The target is an ester cyclase from Oceanospirillaceae, or possibly one domain of it. The site is mostly a face of β-strands, where acidic side chains border small, largely nonpolar ones, with helical residues alongside. The binder is a nanobody, and both chains are numbered sequentially, without antibody numbering. All structures and binding effects here are computed predictions rather than laboratory measurements.

Target sequence: MTEDNKKLVEQFIYHAWGKGRYHLVRQMIARDFLYHACQSMATNGIDVLIDEIDTLRKALGDFDLVIEDILGEGDRVISVMTLCGTFNKSVFGISPNQKAIGITCAITWQLQRGRVRHMNVMIDMANIQRQLAAA

Starting binder: QVQLQESGGGLVQAGGSLRLSCAASGNTSGIKIMGWYRQAPGKEREFVAAITDRGKALYADSVKGRFTISRDNAKNTVYLQMNSLKPEDTAVYYCASNFGYYWGQGTQVTVSS

Modelled complex:
Amino acid sequence: MTEDNKKLVEQFIYHAWGKGRYHLVRQMIARDFLYHACQSMATNGIDVLIDEIDTLRKALGDFDLVIEDILGEGDRVISVMTLCGTFNKSVFGISPNQKAIGITCAITWQLQRGRVRHMNVMIDMANIQRQLAAA
Amino acid sequence: QVQLQESGGGLVQAGGSLRLSCAASGNTSGIKIMGWYRQAPGKEREFVAAITDRGKALYADSVKGRFTISRDNAKNTVYLQMNSLKPEDTAVYYCASNFGYYWGQGTQVTVSS
Repeated sequence: MTEDNKKLVEQFIYHAWGKGRYHLVRQMIARDFLYHACQSMATNGIDVLIDEIDTLRKALGDFDLVIEDILGEGDRVISVMTLCGTFNKSVFGISPNQKAIGITCAITWQLQRGRVRHMNVMIDMANIQRQLAAA
Repeated sequence: QVQLQESGGGLVQAGGSLRLSCAASGNTSGIKIMGWYRQAPGKEREFVAAITDRGKALYADSVKGRFTISRDNAKNTVYLQMNSLKPEDTAVYYCASNFGYYWGQGTQVTVSS
């Protein structure tokens, strides 16, 4: 049911980016899980995804996770979320400025039998650059 | 589309207060973060404050302790209470959503000595 898939994605987002509960995140993926990021040409597994999430979470001080939208059809989901907080540590090759920042990600998901099988993460780098110029 | 309309700007003496409002209209379902930027003459537009739909506020260092951002989610409206105003706060204040995806037209704030 599409609503079950959307709830699974919401839970995944809150466990992964929201709380850093990586042991729960590992339980939510399919055996053949694959992850793509827009900044990488390589196909990656869960360990790379978790490391990237942990790096982002640690780069932002006192942050809040905002889920902007979740849309679904069949076994596919699209989500948009923003993490906002204080930019304290390097991430995405960008030096921190200790100022407010909002980092927006669009993610496409494929689910199979109640587990995440594929993810494609797209980060709005142009908006990040505009925020740094206005900081 | 989303439209952001600011109000509440004006002329005020140093040490005074102003309250800005920004009402969002149109397709507002995707607007979870609202805030304020400002642009002084001859300077780049700079971040002032933002607030999430859960009430988490972020401030530029230059306004912490003097400015307070708040929101009324039922009205899709964000407020900026500006206290202890300084001449350096003189600028056009722009309402923005989601850290700059949508912008208002701006409202002038002038702080005189």

At the outset, the binder's CDR1 lies over the target's V66, E68 and T82. CDR2 meets D62, D64 and the patch around C84, while CDR3 reaches from that patch to D124, N127 and Q131. Framework residues Y37 and F47 meet the target's A134. Each trial makes replacements in the working design, the best binder so far, and is judged against it.

In trial 1, once R54F+Y101H is made, the binder is predicted to grip the target far more loosely. R54 in CDR2 had formed a salt bridge with the target's D64 and a hydrogen bond to the L65 backbone. Y101 in CDR3 had rested against T104, D124 and N127, hydrogen bonding to D124. Phenylalanine cannot donate such bonds and histidine has a shorter reach, but the variant has no reliable placement, and neither replacement can be singled out.

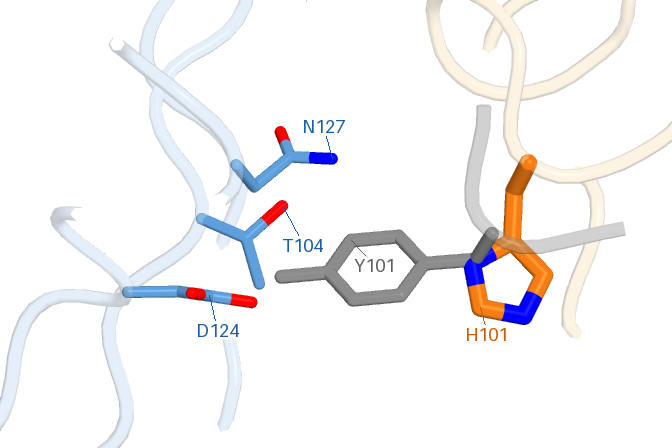
Y101H beside the target's T104, D124 and N127, with the old side chain gray, the new one orange and target residues blue. Each close-up shows one of several predicted models, with close polar atoms joined by dashes; the text counts only contacts that most of the models share.

If the binder is edited by L58V+F99W, as in trial 2, it is expected to bind much less strongly. L58 in CDR2 had covered the target's C84, G85 and A100, and F99 in CDR3 had nestled among T82, C84, I101, G102 and Q131. The model finds no convincing arrangement. Valine may be too short, tryptophan too bulky, or both.

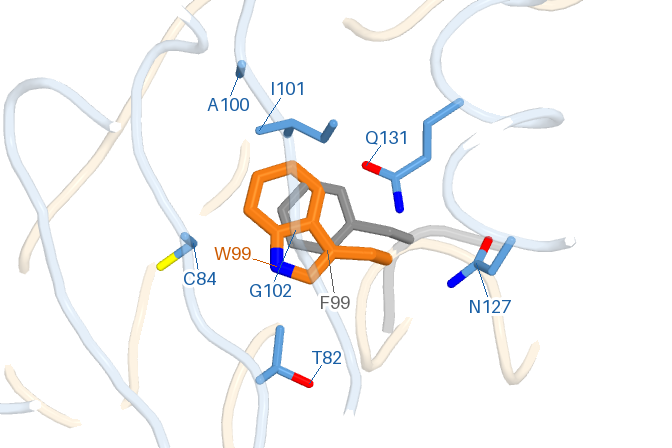
F99W among target residues including T82, C84, I101, G102 and Q131.

Trial 3, K32I+F99Y, sharply weakens predicted affinity. K32 in CDR1 had lain against the target's V66 and E68, and isoleucine removes its positive charge near that acid. Tyrosine adds a hydroxyl to the closely surrounded ring at 99. Either could be costly, though the docking is too uncertain to supply new contacts.

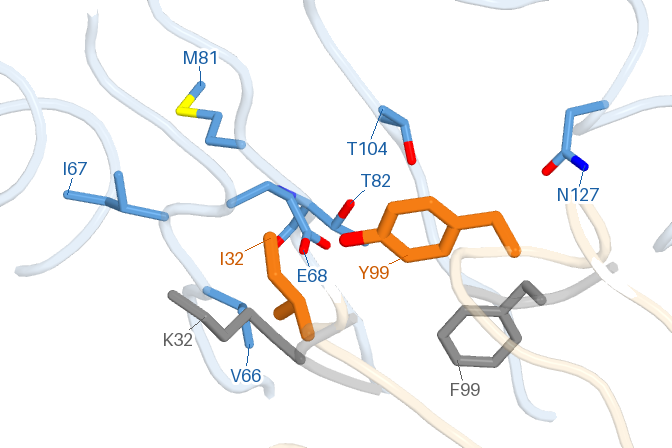
K32I+F99Y laid onto the earlier design's pose, with target residues including V66, E68, T82 and N127.

The computed verdict on trial 4, S29F, is reduced binding. This CDR1 serine only grazed the target's E68, and the new ring leans on D69. Elsewhere, the binder's F47 loses its backbone hydrogen bond to A134, T52 its hydrogen bond to D64, and K56 its salt bridge to D62. The added contact seems a poor exchange for them.

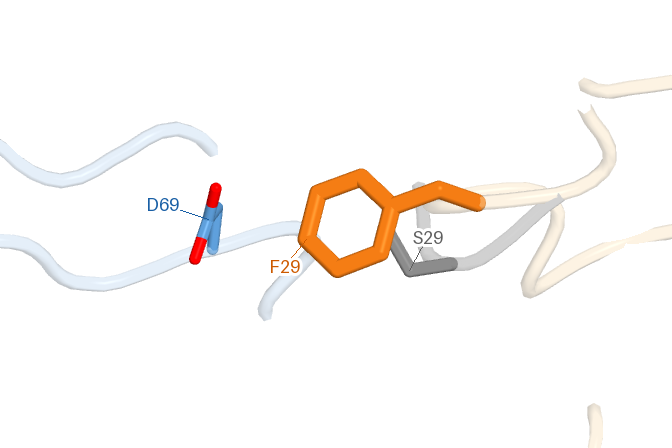
S29F beside the target's D69.

In trial 5, L58Y is expected to raise affinity. Tyrosine keeps leucine's contacts with the target's C84, G85 and A100 and adds a hydrogen bond to the D62 backbone, while the binder's K56 gives up its own bond to that backbone. A flat ring probably suits this patch of small residues, with the hydroxyl anchoring its edge. L58Y joins the working design.

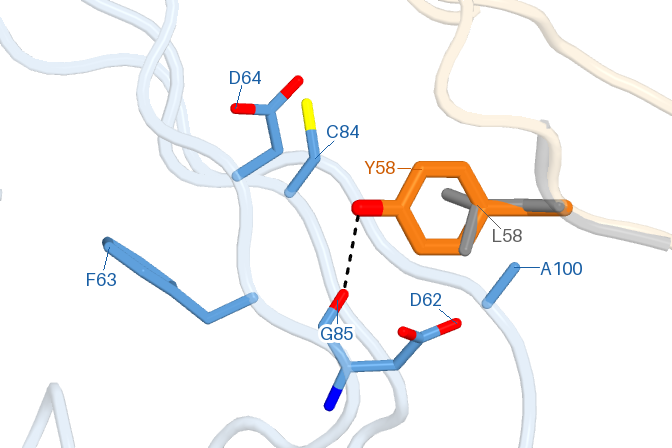
L58Y with the target's D62, C84, G85 and A100.

In trial 6, with S29F made alongside Y58, the binder should grip about as tightly as the working design in the model. The serine had no lasting contact, and the ring merely brushes the target's D69. The binder's K32 gains a hydrogen bond to the I67 backbone without evident benefit, and S29 stays.

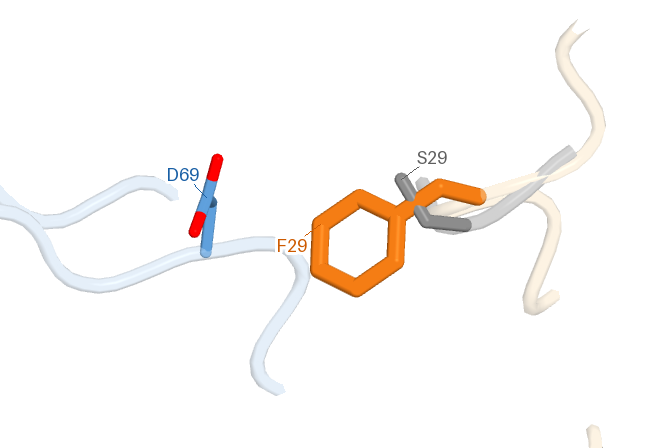
S29F near the target's D69.

Edited by G30S in trial 7, the binder is predicted to bind about as strongly. Glycine and serine at this CDR1 position both just skim the target's E68, so the hydroxyl apparently adds little. G30 is retained.

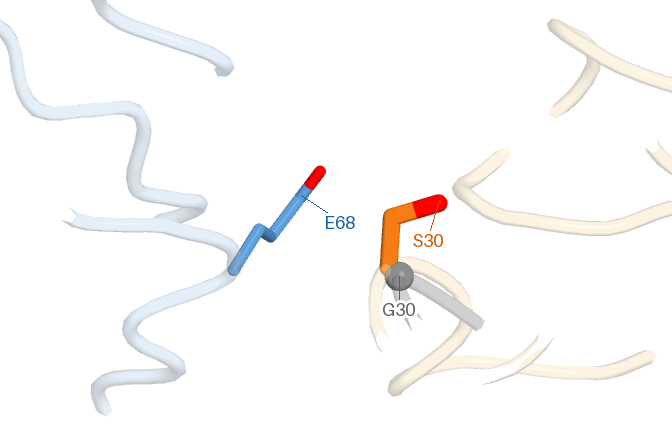
G30S near the target's E68.

Trial 8, I33F, greatly weakens modelled affinity. I33 in CDR1 sits against the target's V66 and the similarly branched T82. With phenylalanine, no dependable complex emerges. A rigid ring may not fit where the compact isoleucine does.

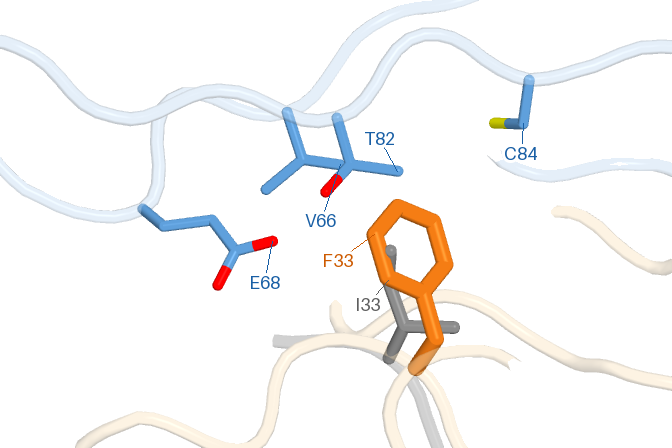
I33F with the target's V66, E68, T82 and C84.

For trial 9, R54N+N98S, the predicted verdict is improved binding. At 54, the salt bridge to the target's D64 gives way to a hydrogen bond and close packing against the same residue. At 98 in CDR3, asparagine had hardly reached E68, whereas serine hydrogen bonds to it. Short, neutral donors seem to suit these acids, though the credit cannot be divided. Both replacements are carried forward.

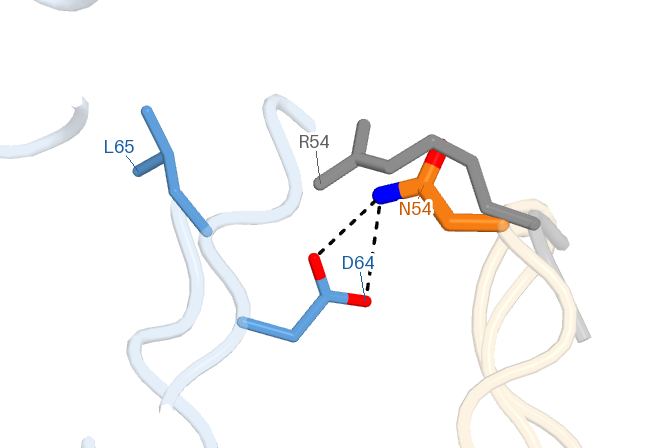
R54N with the target's D64 and L65.

In trial 10, K56H is expected to leave affinity essentially intact. The CDR2 lysine lay against the target's D62 and D64, forming a salt bridge with D62, and histidine keeps only the D64 contact. That bridge therefore appears dispensable here, although K56 remains in the working design.

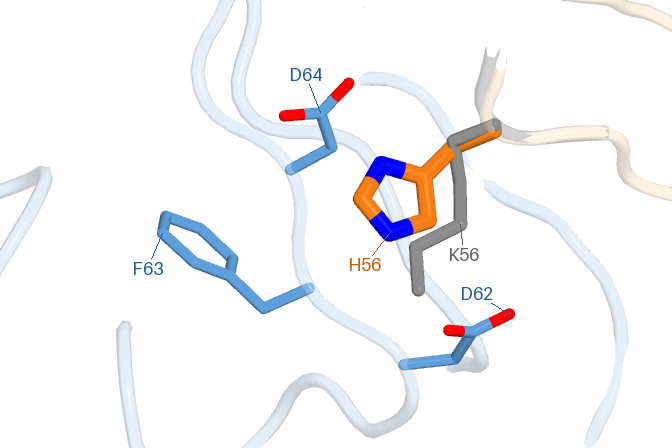
K56H with the target's D62, F63 and D64.

Once I33F is made in trial 11, now with N54 and S98 present, the binder is predicted to hold the target far more loosely. Isoleucine's contacts with the target's V66 and T82 again give way to an unresolved binding mode. The repetition suggests a local problem of shape.

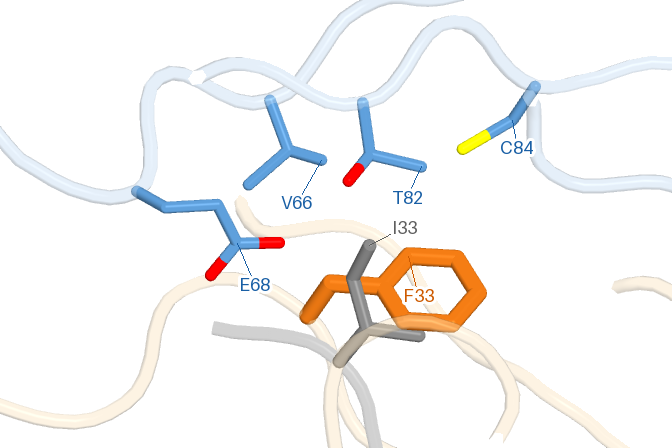
I33F against the target's V66, E68, T82 and C84.

If the working design is edited by S29F, as in trial 12, it is expected to bind more strongly. Where serine made no persistent contact, the ring now settles against the target's E68 and V80, and the binder's I33 gains contact with C84. In the earlier attempts the ring met D69 instead. Reaching the nonpolar V80 plausibly makes the difference, perhaps because R54N+N98S alters how the binder sits. F29 is kept.

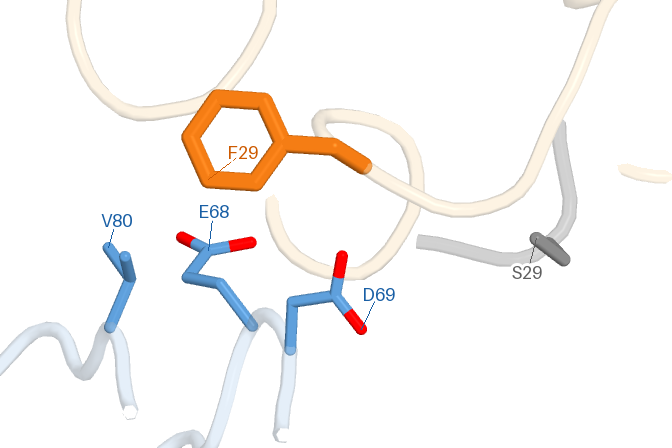
S29F with the target's E68, D69 and V80, the old binder laid onto the new pose.

Trial 13, T28Y+I33M, weakens predicted affinity severely. At 28 in CDR1, tyrosine stays as marginal to the target's E68 and D69 as threonine was. Methionine at 33 keeps C84 but loses V66 and T82. The binder's K32 also loses its bond to the I67 backbone, while F29 picks up D69. The lost packing at 33 is the likelier cause, though the pairing leaves that unproven.

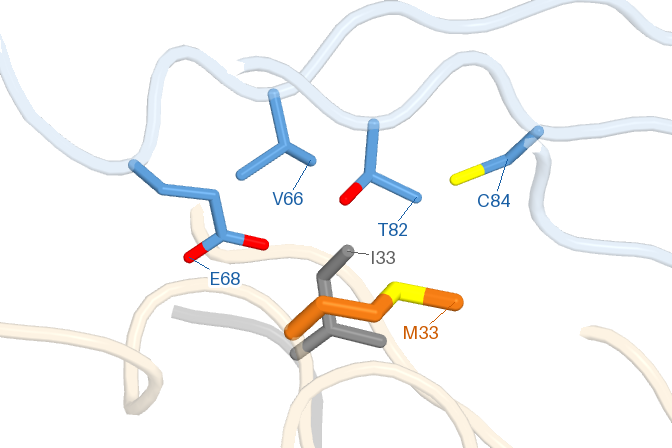
I33M with the target's V66, E68, T82 and C84.

The modelled verdict on trial 14, Y58M, is greatly reduced binding. Methionine still touches the target's C84 and A100 but loses G85 and D62, including the backbone hydrogen bond. The effects spread, with the binder's F29 leaving E68 and V80, and I33 leaving C84. New contacts from K32 to E68, K56 to the D62 backbone and F99 to T82 do not compensate. Y58 may help seat the whole binder.

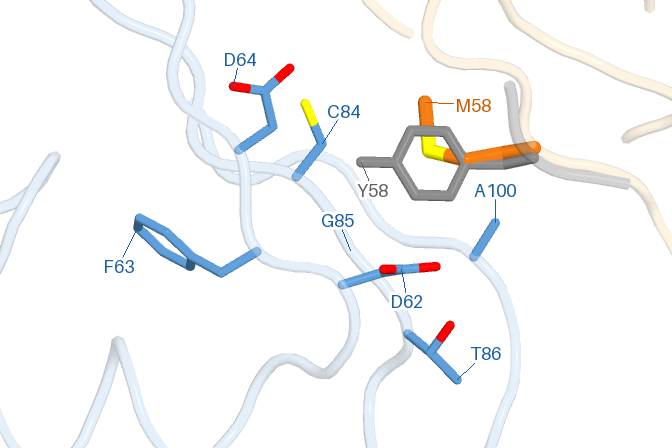
Y58M with target residues including D62, C84, G85 and A100.

In trial 15, Y101E is expected to lower affinity. Glutamate hydrogen bonds to the target's N127, but it gives up tyrosine's packing and puts a negative charge beside D124, the former hydrogen bond partner. Repulsion probably contributes. The binder's S98 also loses its bond to E68, and F29 shifts from V80 toward D69.

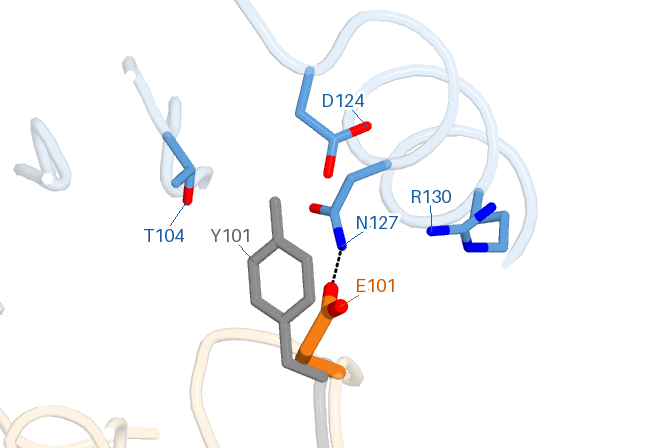
Y101E with the target's T104, D124, N127 and R130.

Once S98R is made in trial 16, the predicted grip is about as tight as before. Arginine trades serine's hydrogen bond to the target's E68 for packing against E68 and T104, with no salt bridge appearing, and the binder's F29 loses V80. Gains and losses may roughly cancel. S98 stays.

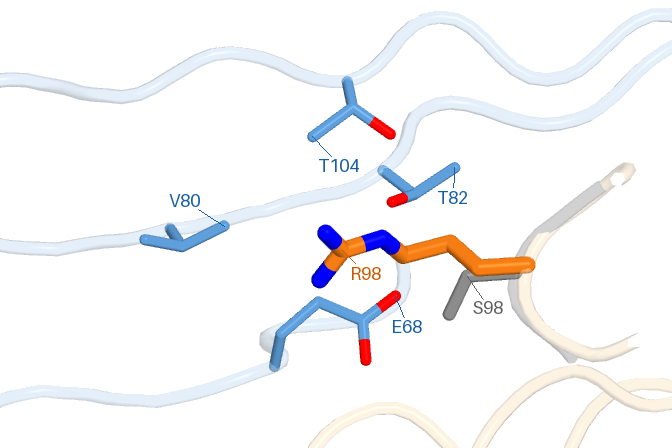
S98R with the target's E68, V80, T82 and T104.

Edited by T52S+Y101A in trial 17, the binder is expected to bind much less strongly. Serine at 52 in CDR2 preserves the hydrogen bond to the target's D64 but loses threonine's packing against D64, V66 and C84. Alanine at 101 abandons T104 and D124 and scarcely reaches N127. Both remove contact surface, and their shares of the loss are unknown.

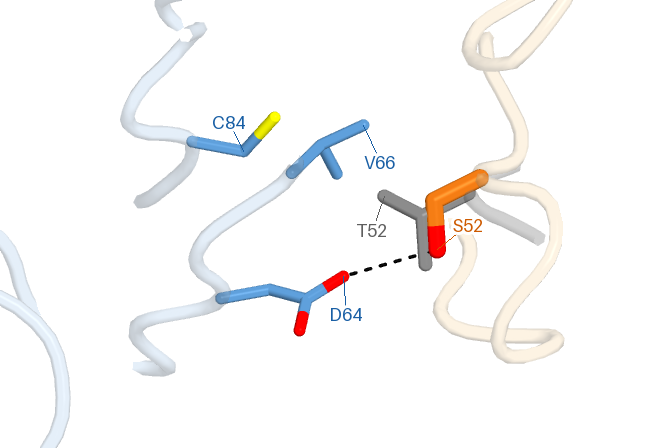
T52S with the target's D64, V66 and C84.

Trial 18, T28Q, leaves computed affinity roughly as is. Threonine only flanked the target's E68 and D69, and glutamine finds no regular partner, as might be expected at the rim of an interface. T28 is retained.

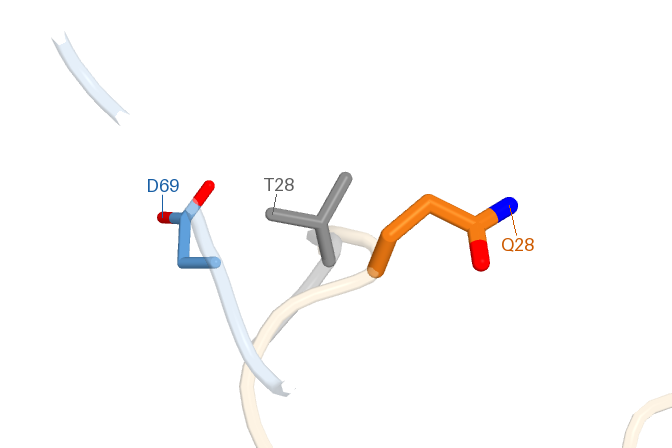
T28Q near the target's D69.

The best design overall comes from trial 12 and carries S29F+R54N+L58Y+N98S. It is predicted to bind far better than the starting nanobody, with a confidently modelled interface.

Final binder: QVQLQESGGGLVQAGGSLRLSCAASGNTFGIKIMGWYRQAPGKEREFVAAITDNGKAYYADSVKGRFTISRDNAKNTVYLQMNSLKPEDTAVYYCASSFGYYWGQGTQVTVSS

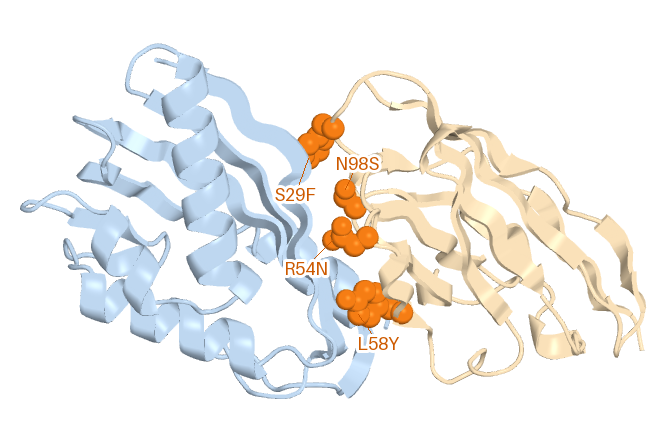
The whole final complex, with the target pale blue, the binder pale orange and side chains that differ from the start as orange spheres.

For this target, the predictions favor closely fitted packing on the strand face, bordered by hydrogen bond donors. Binder position 58 does best with tyrosine, covering the target's C84, G85 and A100 while bonding to the D62 backbone. Position 33 prefers compact, branched isoleucine over V66, T82 and C84, and 101 prefers tyrosine reaching D124. Phenylalanine at 29 helps in the setting where it meets V80. T52 and F99 are worth preserving, although they were only changed in pairs, and the framework contacts with A134 remain untested.

The target's acids do not seem to require positive partners. Neutral N54 and S98 together serve D64 and E68 well, and neither removing lysine at 56 nor adding arginine at 98 changes much. Binder positions 28 and 30 offer little with the side chains tried. The predictions argue against a phenyl ring at 33, methionine at 58, a negative charge beside the target's D124, and added rim contacts that come at the expense of established ones.